# Side-chain swaps in a nanobody against a DUF3081 protein

The target is a DUF3081 domain-containing protein from Aeromonadales.

Target sequence: MQNELDNRIILEVFDKIRRFGEPYEDGHMLEGIVAKSDFDGYSVVLEGSGVTLQLNFHQSYHFEYATTGLKDQFMAKVEYIHRHFNES

Starting nanobody, numbered sequentially along the chain: EVQLVESGGGLVQPGGSLRLSCAASGFTVSTYNMGWFRQAPGQEREFVALIRKDGGRTDYEDSAKGRFTISRDNAKNTVYLQMNSLKPEDTGVYFCAASDLNTRFEGLYKYWGQGTQVTVSS

Predicted structure:
Amino acid sequence: MQNELDNRIILEVFDKIRRFGEPYEDGHMLEGIVAKSDFDGYSVVLEGSGVTLQLNFHQSYHFEYATTGLKDQFMAKVEYIHRHFNES
Amino acid sequence: EVQLVESGGGLVQPGGSLRLSCAASGFTVSTYNMGWFRQAPGQEREFVALIRKDGGRTDYEDSAKGRFTISRDNAKNTVYLQMNSLKPEDTGVYFCAASDLNTRFEGLYKYWGQGTQVTVSS
């Protein structure tokens, strides 16, 4: 659902995973979603179950997924994190 | 209380220079990644430059390279943006901001100043 994919939401979820998630490789993991950023700060990446969402510094994004079903499951988890891990 | 206070904005002719200052209180500037952003009327806030906490490496948006220099004075707890060869498209409100992440994304910056107006008029 493209009109639900707001760059602000992506960044909020990225920040929630970084703040509430566990360290995992070069990033953090929360609810099965890995959040990482590149060394130079140009991009942020959310990954889970073979789905990759990359948001670039110019606010374009790239989605990689094998099936729409996988993308939908991934987005449901992204929305869950957005709603439930609130800042104190 | 954390505060970032920008100063040094003003009206300048194309080709001119300005030096912006960002005085911080409530935290030590060397412990955060510090950035400058700008916003023209009716537009989104855009990344301009950052200086990293870990050794002070700097990064710039493409149009600022070679014209702008971000720097930090830890003794004064202040970050600077030296802007040379100013163009009308540099006009906007310039904001200082702090993040615990090395990032160009404004949405990941934690503390923000109120901004200082820079106007480059032909």
């Amino acid at each position: 659902m493209q009109n639900e994919l707001d760059n602000r939401i992506i960044l909020e979820v990225f920040d929630k995973i970084r703040r509430f998630g566990e360290p995992y490789e070069d990033g953090h993991m929360l609810e099965g979603i890995v959040a990482k950023s590149d060394f130079d700060g140009y991009s942020v990446v959310l990954e889970g179950s073979g789905v990759t969402l990359q948001l670039n510094f110019h606010q374009s994004y790239h989605f990689e997924y094998a099936t729409t079903g996988l993308k939908d499951q991934f987005m449901a988890k992204v929305e869950y994190i957005h709603r439930h891990f609130n800042e104190s | 209380e954390v505060q970032l206070v920008e100063s040094g904005g003003g009206l300048v002719q194309p080709g001119g220079s300005l030096r912006l200052s960002c005085a911080a209180s409530g935290f030590t500037v060397s412990t955060y990644n510090m950035g400058w952003f700008r916003q023209a009327p009716g537009q989104e806030r855009e990344f301009v430059a950052l200086i990293r906490k870990d050794g002070g490496r700097t990064d710039y948006e493409d149009s600022a390279k070679g014209r702008f220099t971000i720097s930090r004075d830890n003794a004064k707890n202040t970050v600077y943006l030296q802007m040379n060869s100013l163009k009308p498209e540099d006009t906007g409100v310039y904001f200082c901001a702090a993040s615990d992440l090395n990032t160009r994304f404004e949405g990941l910056y934690k503390y923000w100043g109120q901004g200082t107006q820079v106007t480059v008029s032909s």

All structures and binding changes described here are computed predictions, not laboratory measurements.

## 1. L108M

The L108M swap reduces predicted binding relative to the starting design. Leu108, in the binder's CDR3 loop, rests against Leu11, Phe14 and Asp15 on a target helix. With methionine, the complex cannot be modelled reliably, so a longer, more flexible side chain may suit this surface less well than branched leucine.

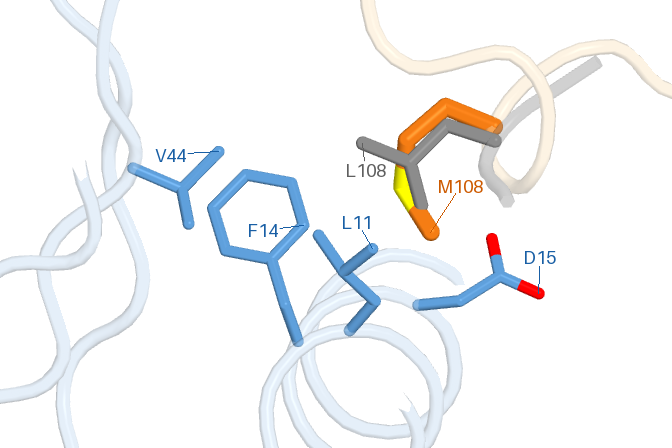
L108M, with the old side chain in gray, the new one in orange, and target Leu11, Phe14, Asp15 and Val44 in blue. Only one of the repeated predictions is pictured each time, with dashes for its possible hydrogen bonds; the discussion ignores those that don't recur across predictions.

## 2. L108A

Predicted binding is also reduced by L108A. No dependable binding mode emerges, and alanine is probably too short to cover target Leu11, Phe14 and Asp15 as leucine does. The starting sequence remains the working design.

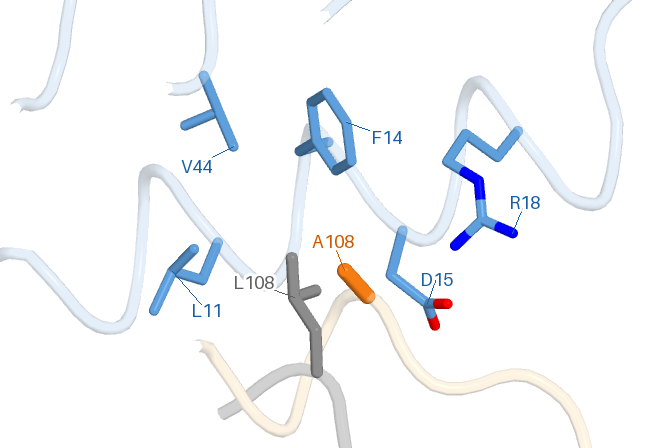
L108A beside target Leu11, Phe14, Asp15, Arg18 and Val44.

## 3. S99A + N102V

Together, the CDR3 swaps S99A + N102V greatly improve predicted binding, and both enter the working design. Position 99 makes no lasting target contact as either serine or alanine. Asn102 hydrogen-bonds to the backbone of target Phe39, whereas Val102 only grazes the target loop at Phe39, Asp40 and Gly41.

Meanwhile, binder Arg52 in CDR2 gains a hydrogen bond to the Phe39 backbone and packs against that residue. Valine may let the arginine settle onto the loop, but the effects of the two swaps cannot be separated.

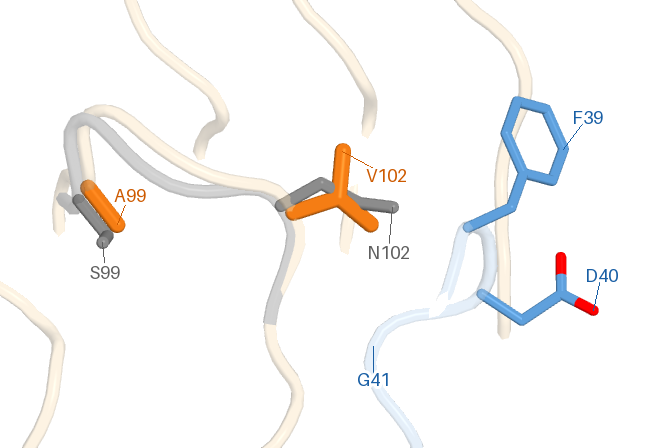
S99A + N102V with target Phe39, Asp40 and Gly41.

## 4. R52S + D100R

With R52S + D100R, predicted binding is sharply reduced. In the working design, Arg52 engages target Phe39 and forms a salt bridge with target Asp40, while Asp100 in CDR3 pairs with target Arg18. The variant's placement is uncertain, but either swap could be costly: serine cannot make the first salt bridge, and Arg100 would put like charges together at the second.

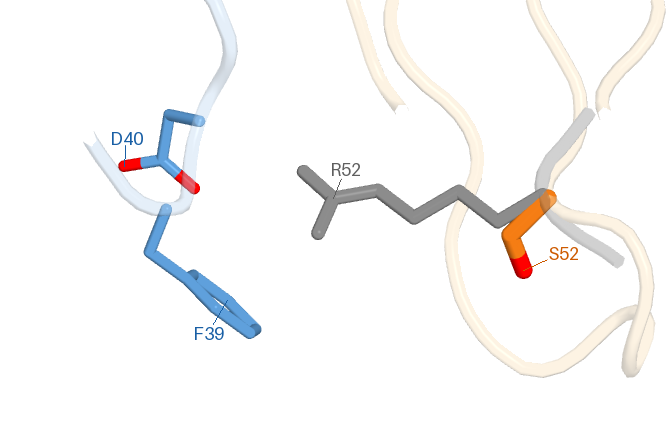
R52S near target Phe39 and Asp40, with the variant overlaid on the earlier design's pose.

## 5. R57Y + R104Y

R57Y + R104Y strongly reduces predicted binding. Arg57 in CDR2 supplies another salt bridge to target Asp40. Arg104 in CDR3 makes a backbone-to-backbone hydrogen bond with target Gly41, hydrogen-bonds to target Tyr42, and lies against both Tyr42 and target Phe57. The variant yields no reliable complex, so lost charge pairing at 57 and an ill-fitting ring at 104 are only possible explanations.

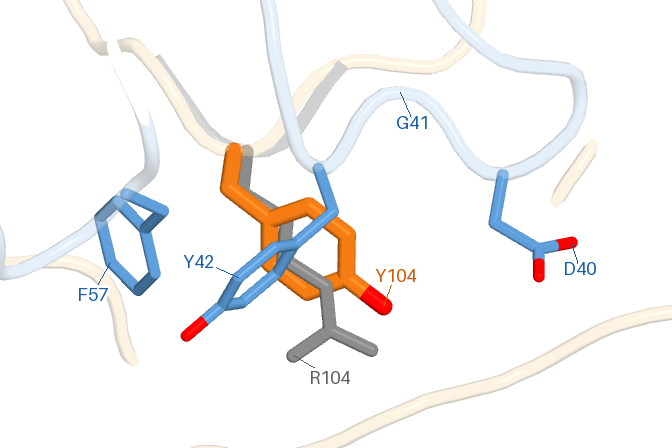
R104Y with target Asp40, Gly41, Tyr42 and Phe57.

## 6. D100Q

The single swap D100Q leaves predicted binding reduced. The salt bridge from binder Asp100 to target Arg18 gives way to a marginal contact. Glutamine is polar but neutral, which suggests that negative charge is part of what makes aspartate useful here.

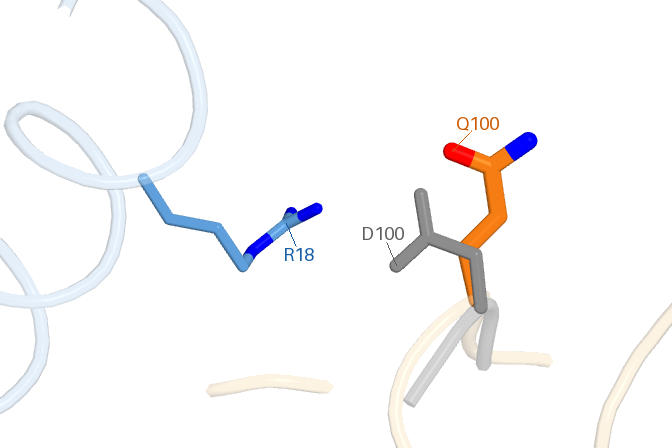
D100Q opposite target Arg18.

## 7. G107L

Predicted binding improves with G107L, which is carried forward. Gly107 in CDR3 has no persistent target contact, but leucine reaches Arg8, Leu11 and Glu12 on the target helix. It can plausibly bury nonpolar surface against Leu11 and the carbon stems of the two charged residues. This apparently outweighs three losses: binder Arg52 no longer packs against target Phe39, binder Arg104 loses its hydrogen bond to target Tyr42, and binder Phe105 loses contact with target Asn56.

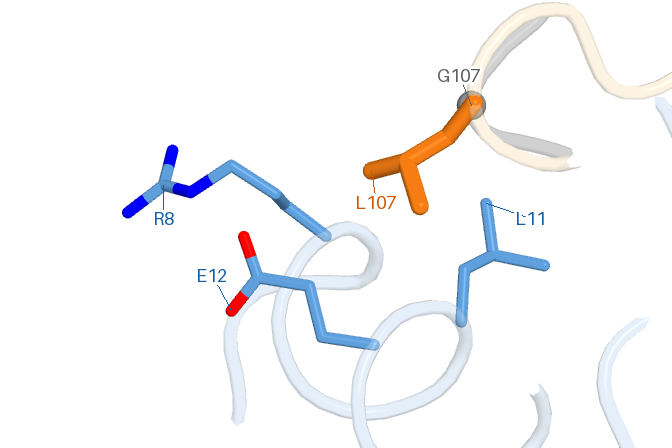
G107L alongside target Arg8, Leu11 and Glu12.

## 8. L108G

L108G causes a large reduction in predicted binding. In the working design, Leu108 sits against target Phe14 and Asp15, whereas the glycine variant cannot be placed with confidence. Removing the side chain probably sacrifices that packing and may also loosen CDR3.

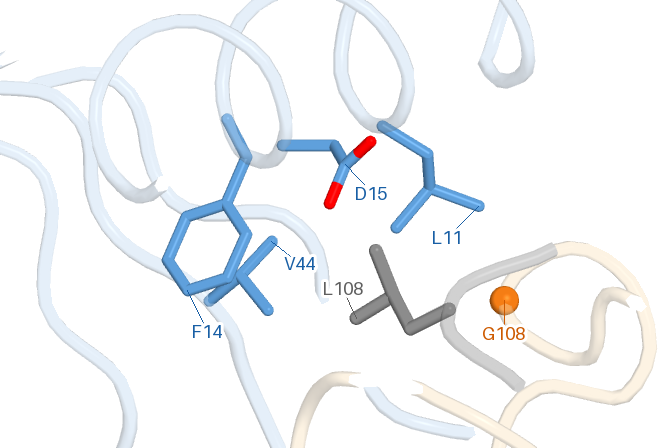
L108G with target Leu11, Phe14, Asp15 and Val44.

## 9. R104L

The R104L swap improves predicted binding and joins the working design. Like arginine, Leu104 bonds through its backbone to target Gly41 and lies against target Tyr42 and Phe57, so the contacts alone do not explain the gain. A compact nonpolar side chain may cover these aromatic rings without the cost of partly burying a charge.

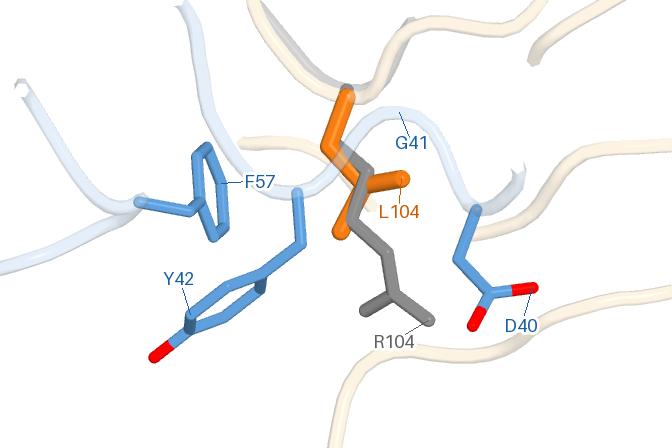
R104L beside target Asp40, Gly41, Tyr42 and Phe57.

## 10. L107G

Restoring glycine through L107G reduces predicted binding, so Leu107 stays. Packing against target Arg8, Leu11 and Glu12 shrinks to a faint contact with Leu11. Elsewhere, binder Glu44 gains a hydrogen bond to target Gln59 and binder Phe105 meets target Asn56, while binder Lys110 comes close to the like-charged target Arg19. The reversal supports the value of leucine's contact with the helix.

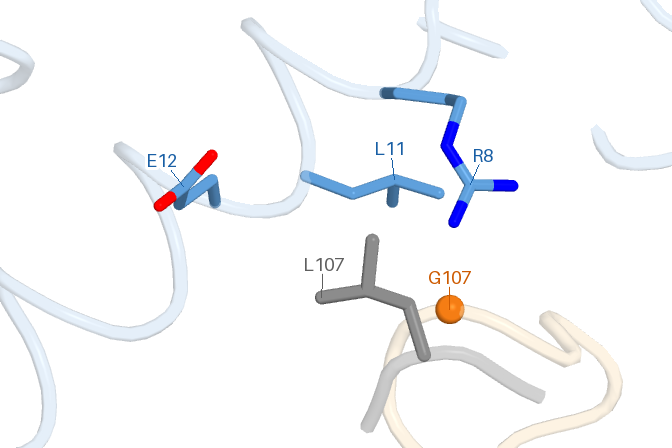
L107G near target Arg8, Leu11 and Glu12.

## 11. F105H + L108V

For F105H + L108V, predicted binding is greatly reduced. Phe105 in CDR3 normally nestles among target Leu11, Tyr42, Ser43, Val44, Leu55 and Phe57, and Leu108 covers target Leu11, Phe14 and Asp15. No trustworthy arrangement is found for the variant. Histidine may be too polar for the first site and valine too short for the second, though their shares of the loss are unknown.

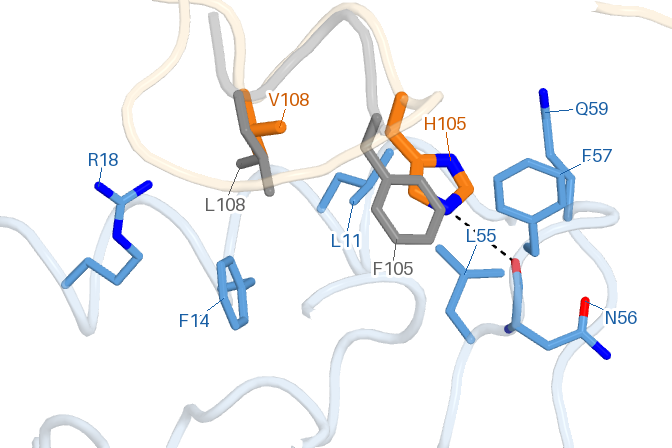
F105H + L108V among target Leu11, Phe14, Arg18, Leu55, Asn56, Phe57 and Gln59.

## 12. D100H + E106D

D100H + E106D reduces predicted binding. His100 only brushes target Arg18, where aspartate forms a salt bridge. Binder position 106 has no stable target contact before or after, although neighbouring Leu107 loses touch with target Glu12. The missing salt bridge is a likely cause, as with D100Q, but an indirect effect of Asp106 remains possible.

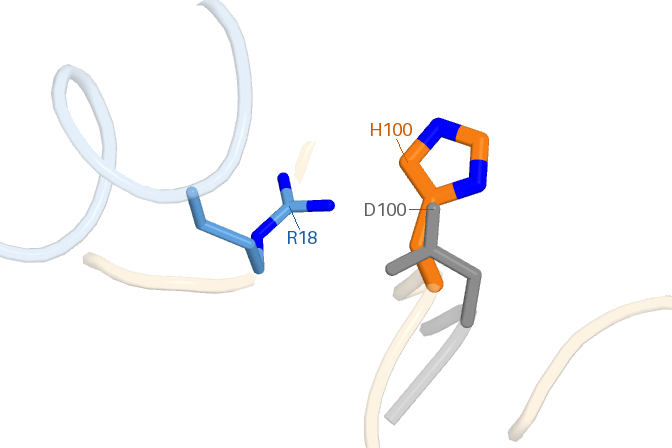
D100H opposite target Arg18.

## 13. V102Y + F105H

Combining V102Y + F105H sharply reduces predicted binding. Val102 rests on target Asp40 in the working design, whereas the larger Tyr102 merely skims Asp40 and Gly41. His105 keeps target Leu11 and Leu55 and adds Gln59, but gives up Tyr42, Ser43, Val44 and Phe57.

The changes extend across the interface. Binder Asp100 loses its salt bridge and binder Leu104 its backbone hydrogen bond, while binder Arg57 gains packing and a hydrogen bond with target Tyr42, and binder Asp59 meets target Phe57. This pattern suggests a shift into a poorer fit, which either swap could drive.

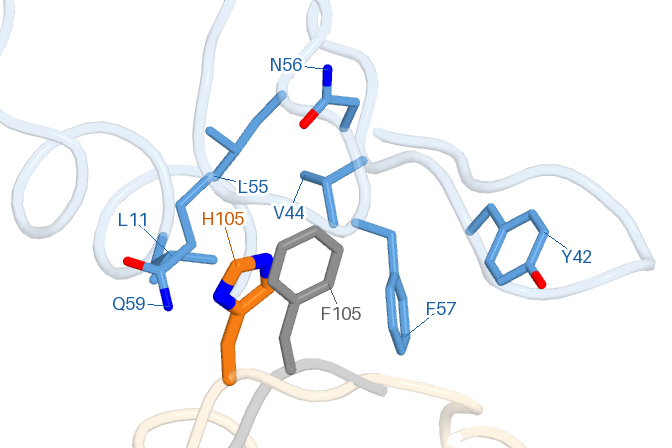
F105H with target Leu11, Tyr42, Val44, Leu55, Asn56, Phe57 and Gln59.

## 14. F105L

On its own, F105L greatly reduces predicted binding. Of phenylalanine's broad set of partners, leucine retains only target Phe57. Binder Val102 also parts from target Asp40, binder Leu107 parts from target Arg8 and Glu12, and binder Lys110 approaches the positive target Arg19. Nonpolar character alone thus seems insufficient at 105, where the large, flat ring probably fills the site and steadies the surrounding loop.

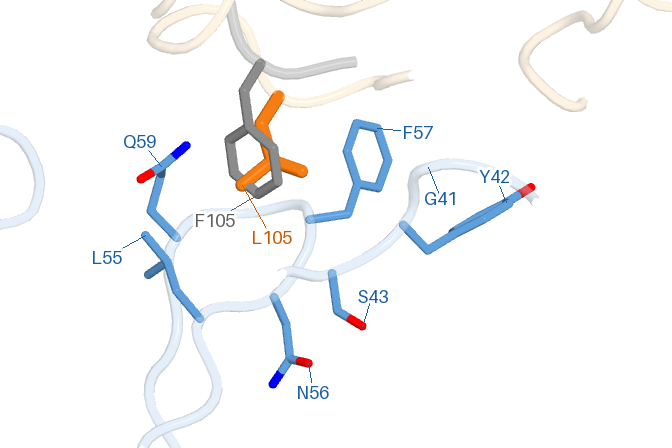
F105L among target Gly41, Tyr42, Ser43, Leu55, Asn56, Phe57 and Gln59.

## 15. L107V + L108I

After L107V + L108I, predicted binding is strongly reduced. The two binder leucines cover the target helix at Arg8, Leu11, Glu12, Phe14 and Asp15, while the variant has no well-defined position on the target. Valine and isoleucine are also nonpolar but branch closer to the backbone, so shape or reach probably matters at one or both positions.

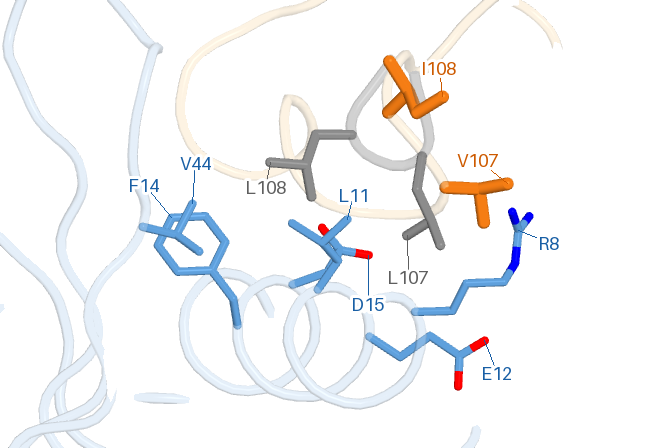
L107V + L108I overlaid on the earlier design's pose, with target Arg8, Leu11, Glu12, Phe14, Asp15 and Val44.

## 16. D100E + L101E

The pair D100E + L101E reduces predicted binding. Glu100 preserves the salt bridge to target Arg18, and binder Phe105 gains contact with target Asn56. However, Leu101 in CDR3 lies against both target Phe14 and Arg18, and Glu101 keeps only Arg18. Losing nonpolar cover over Phe14 is a plausible cause, although the longer acid at 100 may contribute.

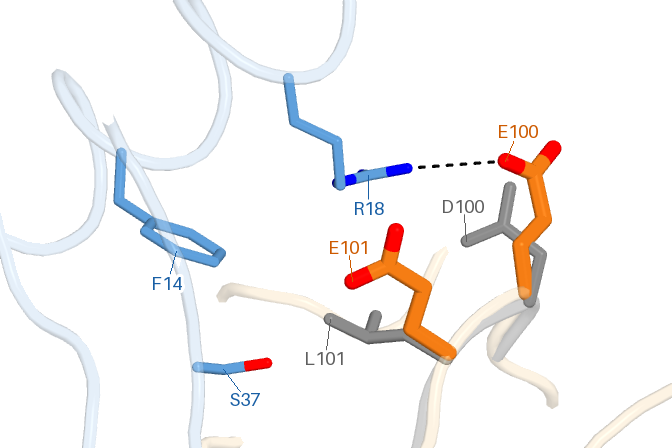
D100E + L101E with target Phe14, Arg18 and Ser37.

## Final design

The best design is the one from trial 9, which carries S99A + N102V + R104L + G107L. Its predicted binding is greatly improved over the start, and its interface is modelled with confidence.

Final sequence: EVQLVESGGGLVQPGGSLRLSCAASGFTVSTYNMGWFRQAPGQEREFVALIRKDGGRTDYEDSAKGRFTISRDNAKNTVYLQMNSLKPEDTGVYFCAAADLVTLFELLYKYWGQGTQVTVSS

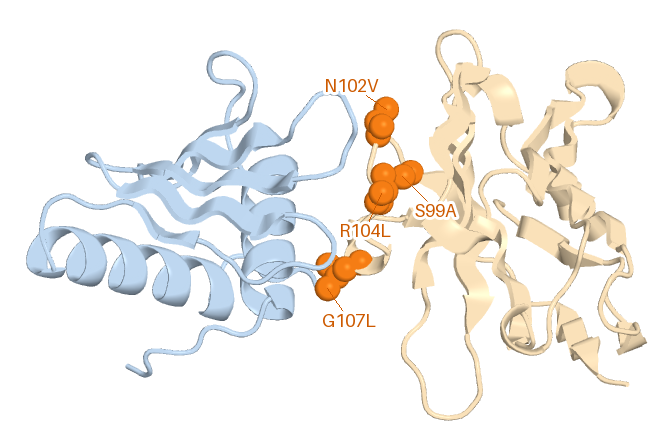
The whole final complex, with the target in pale blue, the binder in pale orange, and side chains that differ from the start as orange spheres.

## What the predictions favor

The predictions favor a largely nonpolar CDR3 centred on Phe105, whose ring spans target Leu11, Tyr42, Ser43, Val44, Leu55 and Phe57. Binder leucines at 101, 107 and 108 cover the target helix from Arg8 to Arg18. Leucine is also preferred to arginine at 104, beside target Tyr42 and Phe57, and the binder's framework Phe47 adds packing against Phe57. Ala99 and Val102 are favored as a pair.

Complementary charges flank this core: binder Asp100 pairs with target Arg18, and binder Arg52 and Arg57 with target Asp40. The case for these arginines and for Leu101 is less direct, since each is replaced only alongside another swap.

For predicted binding, the changes to avoid are replacing the phenyl ring at 105, shortening or reshaping the leucines at 107 and 108, and removing the negative charge at 100. The combined swaps also caution against an acid at 101, tyrosine at 102 or 104, and loss of the arginines at 52 and 57.